# Mutations in a minibinder against a YkgJ family protein

The starting design was a 69-residue, four-helix minibinder set against a YkgJ family cysteine cluster protein from a Candidatus Woesearchaeota archaeon. All structures and binding outcomes here were computed, and none was measured in an assay.

Target sequence: MTLTIKTKKEDVLKLAPACTCDKCEVGCHYGSGVFVKGQLEPLAKFLNMSLEELKEKYLEEIEKFNTKLYRPKLIKKKGIKELFGLRENKPHGRCIFFDDDKKCTIHQVKPLECQVASGCSGHGDATIAWFDFHYYFNKHDPESVRQYTSYIQNGGRVIQGADLDSLFPTKEEKEKLKKILDYAIVK

Starting binder sequence: MTKEEILKEIFDYLEENGMSESPITIVFILRDSKFKEKAEKLKALLREEYKNDEEKLEYIDEFFEEVFK

The predicted pose of the binder on its target:
């Protein structure tokens, strides 16, 4: 099954079934997944704390395509980036909810990004691109469109149907896209 | 093969597939069967390079423990 912009969340989750193997732990050792709208309230209830306390103590904001979402804070891990000369400025570290003995202590209410990005599925990079399109990208936000365009121009992965021509198919939509890009970018 | 040659193959793979330069992504690449010997060689080359740096040796061993799972 090829992932497209039309693929429903329920079908994406079937492609990335729940996995408890040791290999999937790498995502928790070097990062954390992103919560979507509606997930923080169940998490706060699960942890028996207020939403305000949860955000302050355990979460941090992350932004992509001009959309801010929450993820678990990272406990810093020193510097595999330096060993490989990695230039990406994104932080990495151990997910604050990961424990060596108990594993993911919020597994029951884990971020949607963690649910779709199974390390064992063989579809992980495609499911991340699907996630970013549906939960970060906003076609109706000019700044989101500018950032998404830059992402594509820099070699970012685009799932089927998510290219700019497909997203802006009519003459009127293409003219609007051109105005959005010309206004923001002097290139 | 040198360290630089192995890293070039990793970064070429990242670019060809539109993947981010993150530790998670590099673990997945090195787990691929075509990188099996290269992952072992890369670990050995890094350990020799940093043989007098106990902190970096710990990072290397921890990282490759994930790779070889």
């Amino acid at each position: 099954m090829t992932l497209t912009i039309k693929t429903k969340k329920e079908d994406v989750l079937k492609l990335a079934p729940a996995c408890t193997c040791d290999k999937c732990e790498v995502g928790c050792h070097y990062g954390s997944g992103v919560f979507v709208k509606g997930q923080l309230e169940p998490l706060a209830k699960f942890l028996n704390m207020s939403l305000e306390e949860l955000k302050e103590k355990y979460l941090e904001e992350i932004e992509k395509f001009n959309t801010k979402l929450y993820r678990p804070k990272l406990i810093k891990k020193k510097g595999i980036k330096e060993l490989f000369g990695l230039r990406e400025n994104k932080p990495h570290g151990r997910c604050i909810f990961f424990d060596d003995d108990k594993k993911c202590t919020i597994h029951q209410v884990k971020p949607l990004e963690c649910q779709v990005a199974s390390g064992c599925s063989g579809h992980g990079d495609a499911t991340i691109a699907w996630f970013d399109f549906h939960y970060y990208f906003n076609k109706h936000d000019p700044e989101s469109v500018r950032q998404y365009t830059s992402y594509i121009q820099n070699g970012g992965r685009v799932i089927q149907g998510a290219d700019l021509d497909s997203l802006f198919p009519t003459k009127e939509e293409k003219e609007k896209l051109k105005k959005i890009l010309d206004y923001a970018i002097v290139k | 093969m040198t360290k630089e040659e192995i890293l070039k193959e990793i970064f070429d793979y990242l670019e060809e597939n539109g993947m981010s330069e993150s530790p998670i992504t590099i673990v997945f690449i090195l787990r691929d069967s075509k990188f099996k010997e290269k992952a072992e060689k890369l670990k050995a080359l890094l350990r020799e390079e940093y043989k007098n740096d106990e902190e970096k040796l710990e990072y290397i061993d921890e990282f490759f423990e994930e790779v070889f799972k």

Hydrophobic side chains from all four binder helices gathered around the target's I80, L83, F84 and L86. Helices 2 and 4 also met the target helix bearing V26, H29 and Y30, while binder glutamates paired with target K77, K78 and R87. Each variant was compared with the incumbent, the best design up to that point.

## 1. E55L and E62R

With E55L and E62R, predicted affinity fell sharply. These helix 4 glutamates had formed salt bridges with target K78 and K77, respectively. Leucine removed one negative charge and arginine reversed the other, plausibly a poor match for the lysines. The variant could not be placed on the target with confidence, so its contacts were unknown.

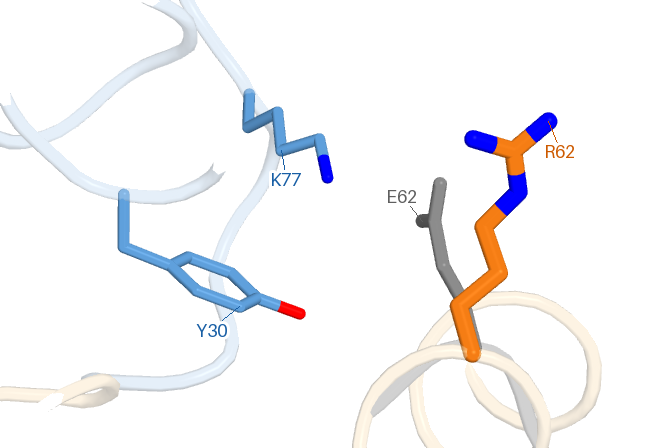
E62R, with the variant laid onto the earlier pose near target Y30 and K77, showing the old side chain in gray, the new in orange and target residues in blue. The close-ups each come from a single predicted structure, whose polar contacts are dashed; a bond that most other predictions lack is treated as absent in the text.

## 2. E66D and F68E

The variant carrying E66D and F68E came out ahead in the prediction and became the incumbent. In helix 4, E66 had lain against target V26 and H29, hydrogen bonding to the histidine. The shorter aspartate bonded to both H29 and Y30, and binder R31 and K69 gained salt bridges with target D22. Position 68 had no lasting target contact either way, which pointed toward D66 without isolating it.

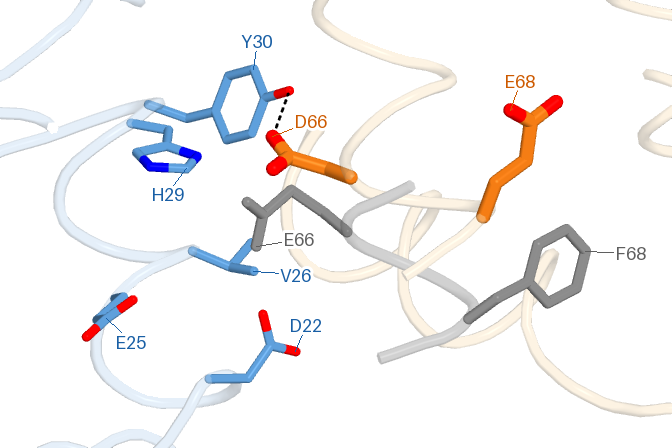
E66D and F68E, with target D22, E25, V26, H29 and Y30.

## 3. Y50F and F63I

Y50F with F63I was less likely to bind, by the model. Position 50 in helix 3 still touched target L83. In helix 4, F63 had rested against target Y30 and F84, whereas isoleucine met I80 and F84. Binder P23 also lost Y30, suggesting that the smaller, branched side chain supported packing around that tyrosine less well.

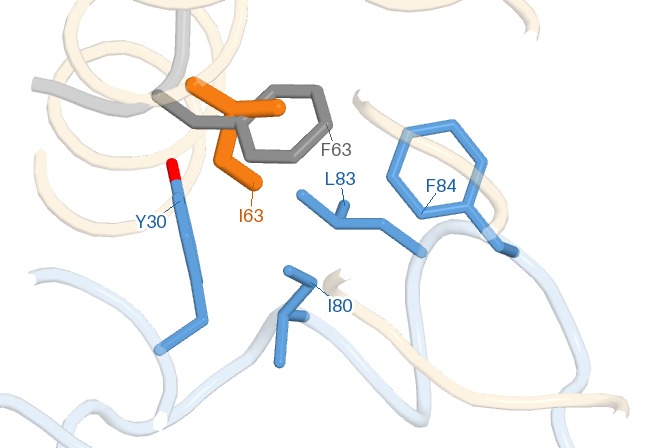
F63I, with target Y30, I80, L83 and F84.

## 4. M19Q and Y59D

Predicted affinity rose with M19Q and Y59D, and both were carried forward. Y59 in helix 4 had contacted target Y30, K78, I80 and L83. Aspartate retained only K78 but added a hydrogen bond to the backbone of target G79, so a small acid may have suited this lysine-rich loop better. Loop residue 19, previously without stable contact, just grazed target D125.

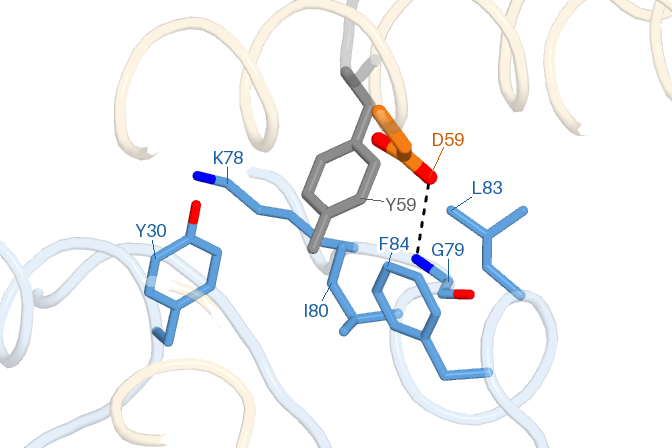
Y59D, with target Y30, K78, G79, I80, L83 and F84.

## 5. F11Y and L42N

F11Y and L42N put the design behind in the prediction. In helix 1, F11 gave up its packing against target L86, and the tyrosine instead hydrogen bonded to the backbone of F84 and G85. Position 42 in helix 3 only brushed target F84 before and after. Both mutations added polarity beside a hydrophobic patch, where shedding water may have cost more than the new bonds returned.

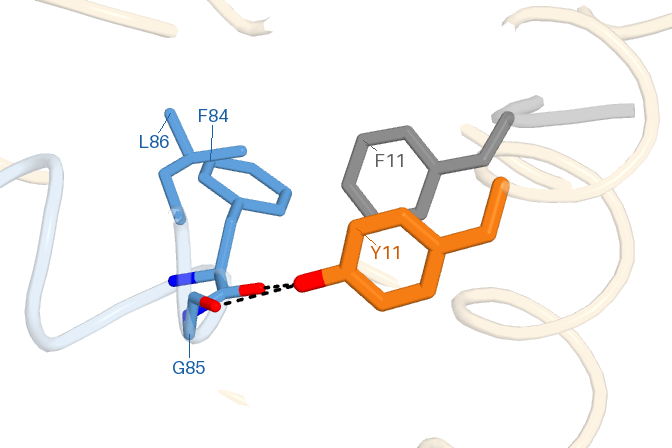
F11Y, with target F84, G85 and L86.

## 6. P23V and R31H

P23V and R31H, both in helix 2, made binding far less likely, by the model. Valine kept proline's contacts with target Y30, I80 and H92, but exchanged L86 for a backbone hydrogen bond to E88. Histidine lay against target K23 and lacked arginine's salt bridge with D22. Binder E21 also let go of target R87. Losing proline's rigidity, arginine's charge or both could have been responsible.

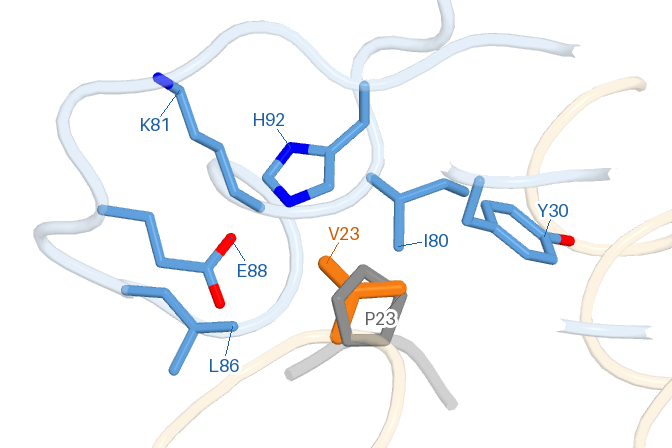
P23V, with target Y30, I80, L86, E88 and H92.

## 7. Q19R and D66Y

A large fall in predicted affinity followed Q19R and D66Y. R19 formed a salt bridge with target D125, although binder S20 lost its hydrogen bond to that residue. Y66 lay across target E25, V26 and H29 without aspartate's bonds to H29 and Y30, and binder R31 parted from target D22. The bulky ring probably disturbed a polar network that the new ion pair could not replace.

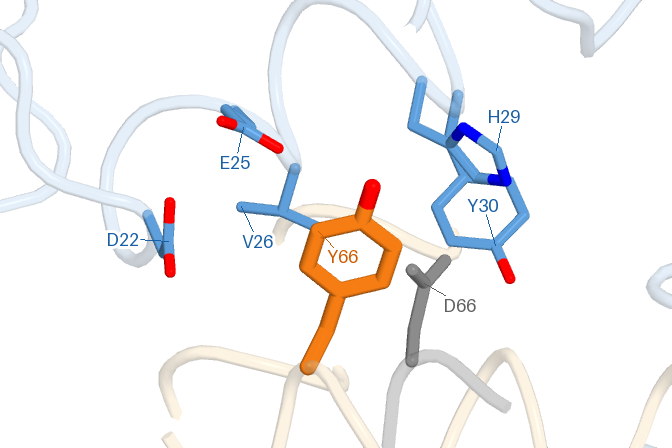
D66Y, with target D22, E25, V26, H29 and Y30.

## 8. G18P and I24Q

G18P and I24Q left predicted affinity about the same, and the incumbent stood. Loop position 18 remained at the fringe near target D125, whose hydrogen bond with binder S20 disappeared. In helix 2, glutamine kept isoleucine's contacts with target V26 and G27 but not Y30, suggesting some tolerance at position 24.

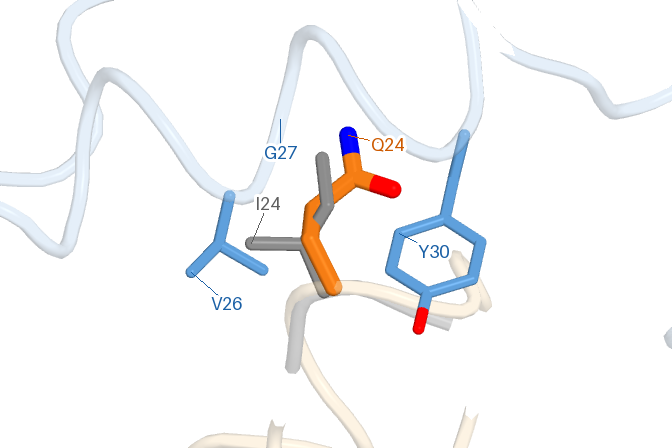
I24Q, with target V26, G27 and Y30.

## 9. I24V, Y50F and I60V

The combination of I24V, Y50F and I60V finished level in the prediction and was not retained. V24 still touched target V26 and Y30 but no longer G27. F50 and, in helix 4, V60 both stayed against target L83. These small trims preserved hydrophobic character, consistent with the unchanged outcome.

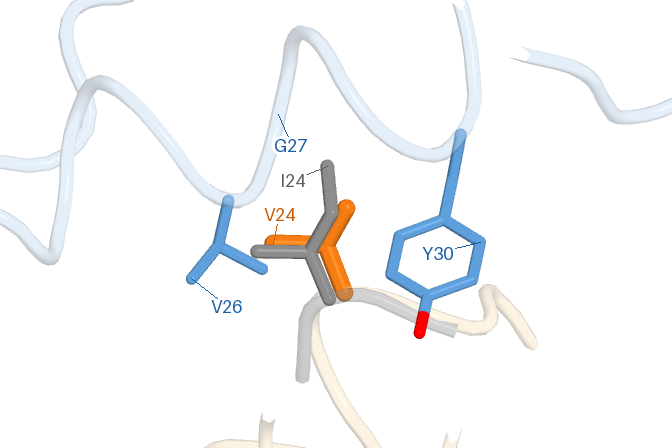
I24V, with target V26, G27 and Y30.

## 10. L46D and D66E

With L46D and D66E, the design came out far behind in the prediction. L46 in helix 3 had packed against target F84, whereas aspartate touched L83, placing a charge beside a nonpolar side chain. E66 contacted target V26 and made neither hydrogen bond to H29 or Y30. Either change could have been costly.

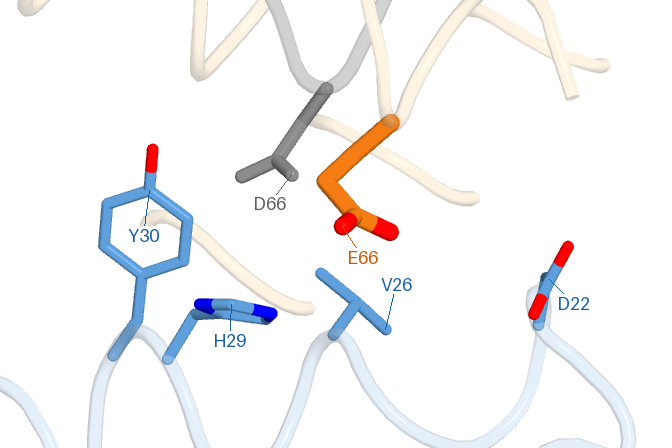
D66E, with target D22, V26, H29 and Y30.

## 11. E21P, I24V and Y50F

E21P, I24V and Y50F raised predicted affinity, giving a new incumbent. Loop residue E21 had held target R87 through a salt bridge and a backbone hydrogen bond, while proline merely skimmed L86 and E88. V24 and F50 behaved as in variant 9, so that neutral result hinted at a benefit from P21, though it had also included I60V. The contacts did not explain the gain, but proline may have stiffened the loop before helix 2.

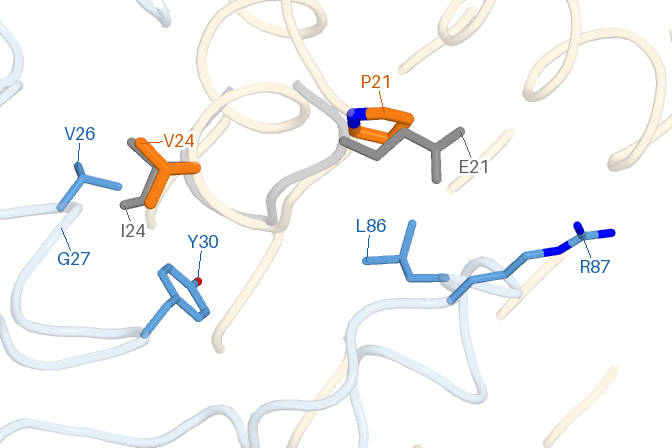
I24V and E21P, with target V26, G27, Y30, L86 and R87.

## 12. K3F, F28Y and F63L

Binding became less likely, by the model, with K3F, F28Y and F63L. Position 3 in helix 1 stayed marginal to target L83. Y28 in helix 2 kept its packing against target K23 and V26 and added hydrogen bonds to the backbone of D22 and K23. L63 retained target Y30 and F84 but lost I80. Together with variant 3, this suggested a preference for phenylalanine at 63, although neither variant isolated it.

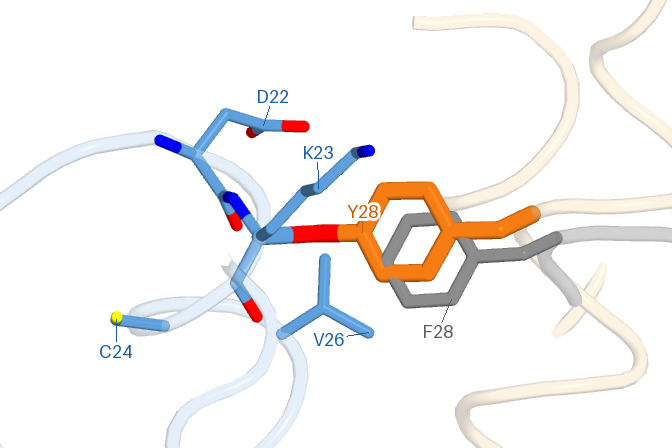
F28Y, with target D22, K23, C24 and V26.

## 13. S22N and E62D

Predicted affinity barely moved with S22N and E62D, so the incumbent was kept. Binder loop position 22 remained in only glancing contact with target L86 and E88. At position 62, the salt bridge shifted from target K78 to K76, implying that acids of either length could find a lysine partner.

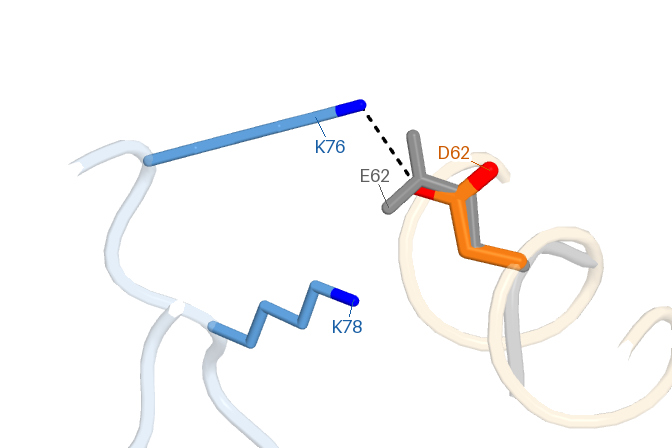
E62D, with target K76 and K78.

## 14. P21E, F50Y and D66E

The reversions P21E, F50Y and D66E lowered predicted affinity. E21 recovered its bonds to target R87, and Y50 still met target L83. E66 lost the hydrogen bonds to target H29 and Y30 and approached the like-charged D22, while binder V24 lost Y30. A poorer fit of the longer acid would agree with variants 2 and 10, though losing P21 may also have mattered.

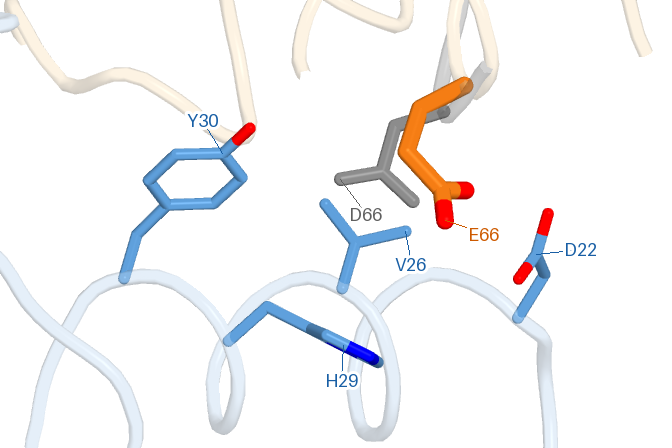
D66E, with target D22, V26, H29 and Y30.

## 15. K34P and K56L

K34P and K56L came out ahead in the prediction and were both kept. Loop position 34 had no persistent target contact before or after. In helix 4, K56 had lain against target E82 and L83, whereas leucine met G79 and L83. Better hydrophobic cover of L83 or a stiffer loop may have helped, even though binder V24 lost target Y30 and binder F63 lost target I80.

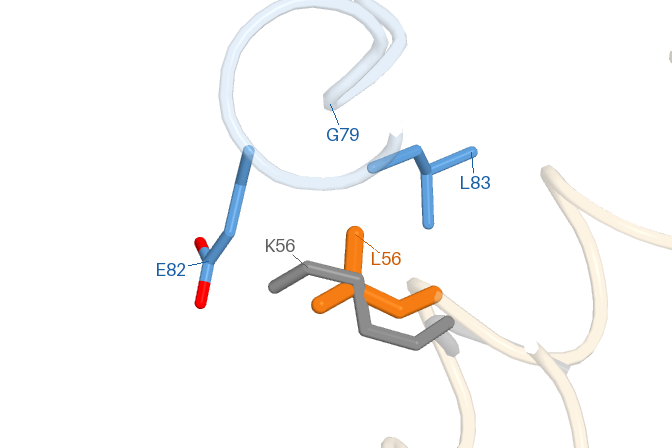
K56L, with target G79, E82 and L83.

## The final design

Variant 15 was the best overall, with a confidently modelled interface and predicted affinity far above the start. It carried M19Q, E21P, I24V, K34P, Y50F, K56L, Y59D, E66D and F68E.

Final binder sequence: MTKEEILKEIFDYLEENGQSPSPVTIVFILRDSPFKEKAEKLKALLREEFKNDEELLEDIDEFFEDVEK

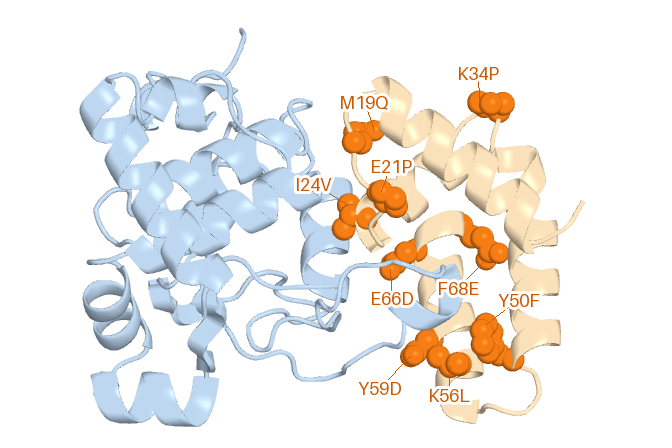
The final complex, with the target in pale blue, the binder in pale orange and side chains that differ from the start as orange spheres.

## What the predictions favored

The predictions favored hydrophobic cover of the target's nonpolar patch: binder L7, I26, L46 and F63 against F84, binder F50, L56 and I60 against L83, and binder F11 against L86. Binder P23 sat against target Y30, I80 and H92, and binder V24, V27 and F28 covered target V26.

Around this core, they favored a short acid at binder position 66 for target H29 and Y30, binder R31 and K69 opposite target D22, and acids at binder positions 58, 59 and 62 along the target's K76–G79 loop. Prolines at binder positions 21 and 34 accompanied gains, and the salt bridge to target R87 appeared dispensable.

Because mutations always came in groups, individual effects remained inferences. On that footing, the changes to avoid were added polarity at binder positions 11, 42 and 46, smaller aliphatic side chains at 63, larger ones at 66, replacement of P23 or R31, and removal of the acids facing the target's lysines.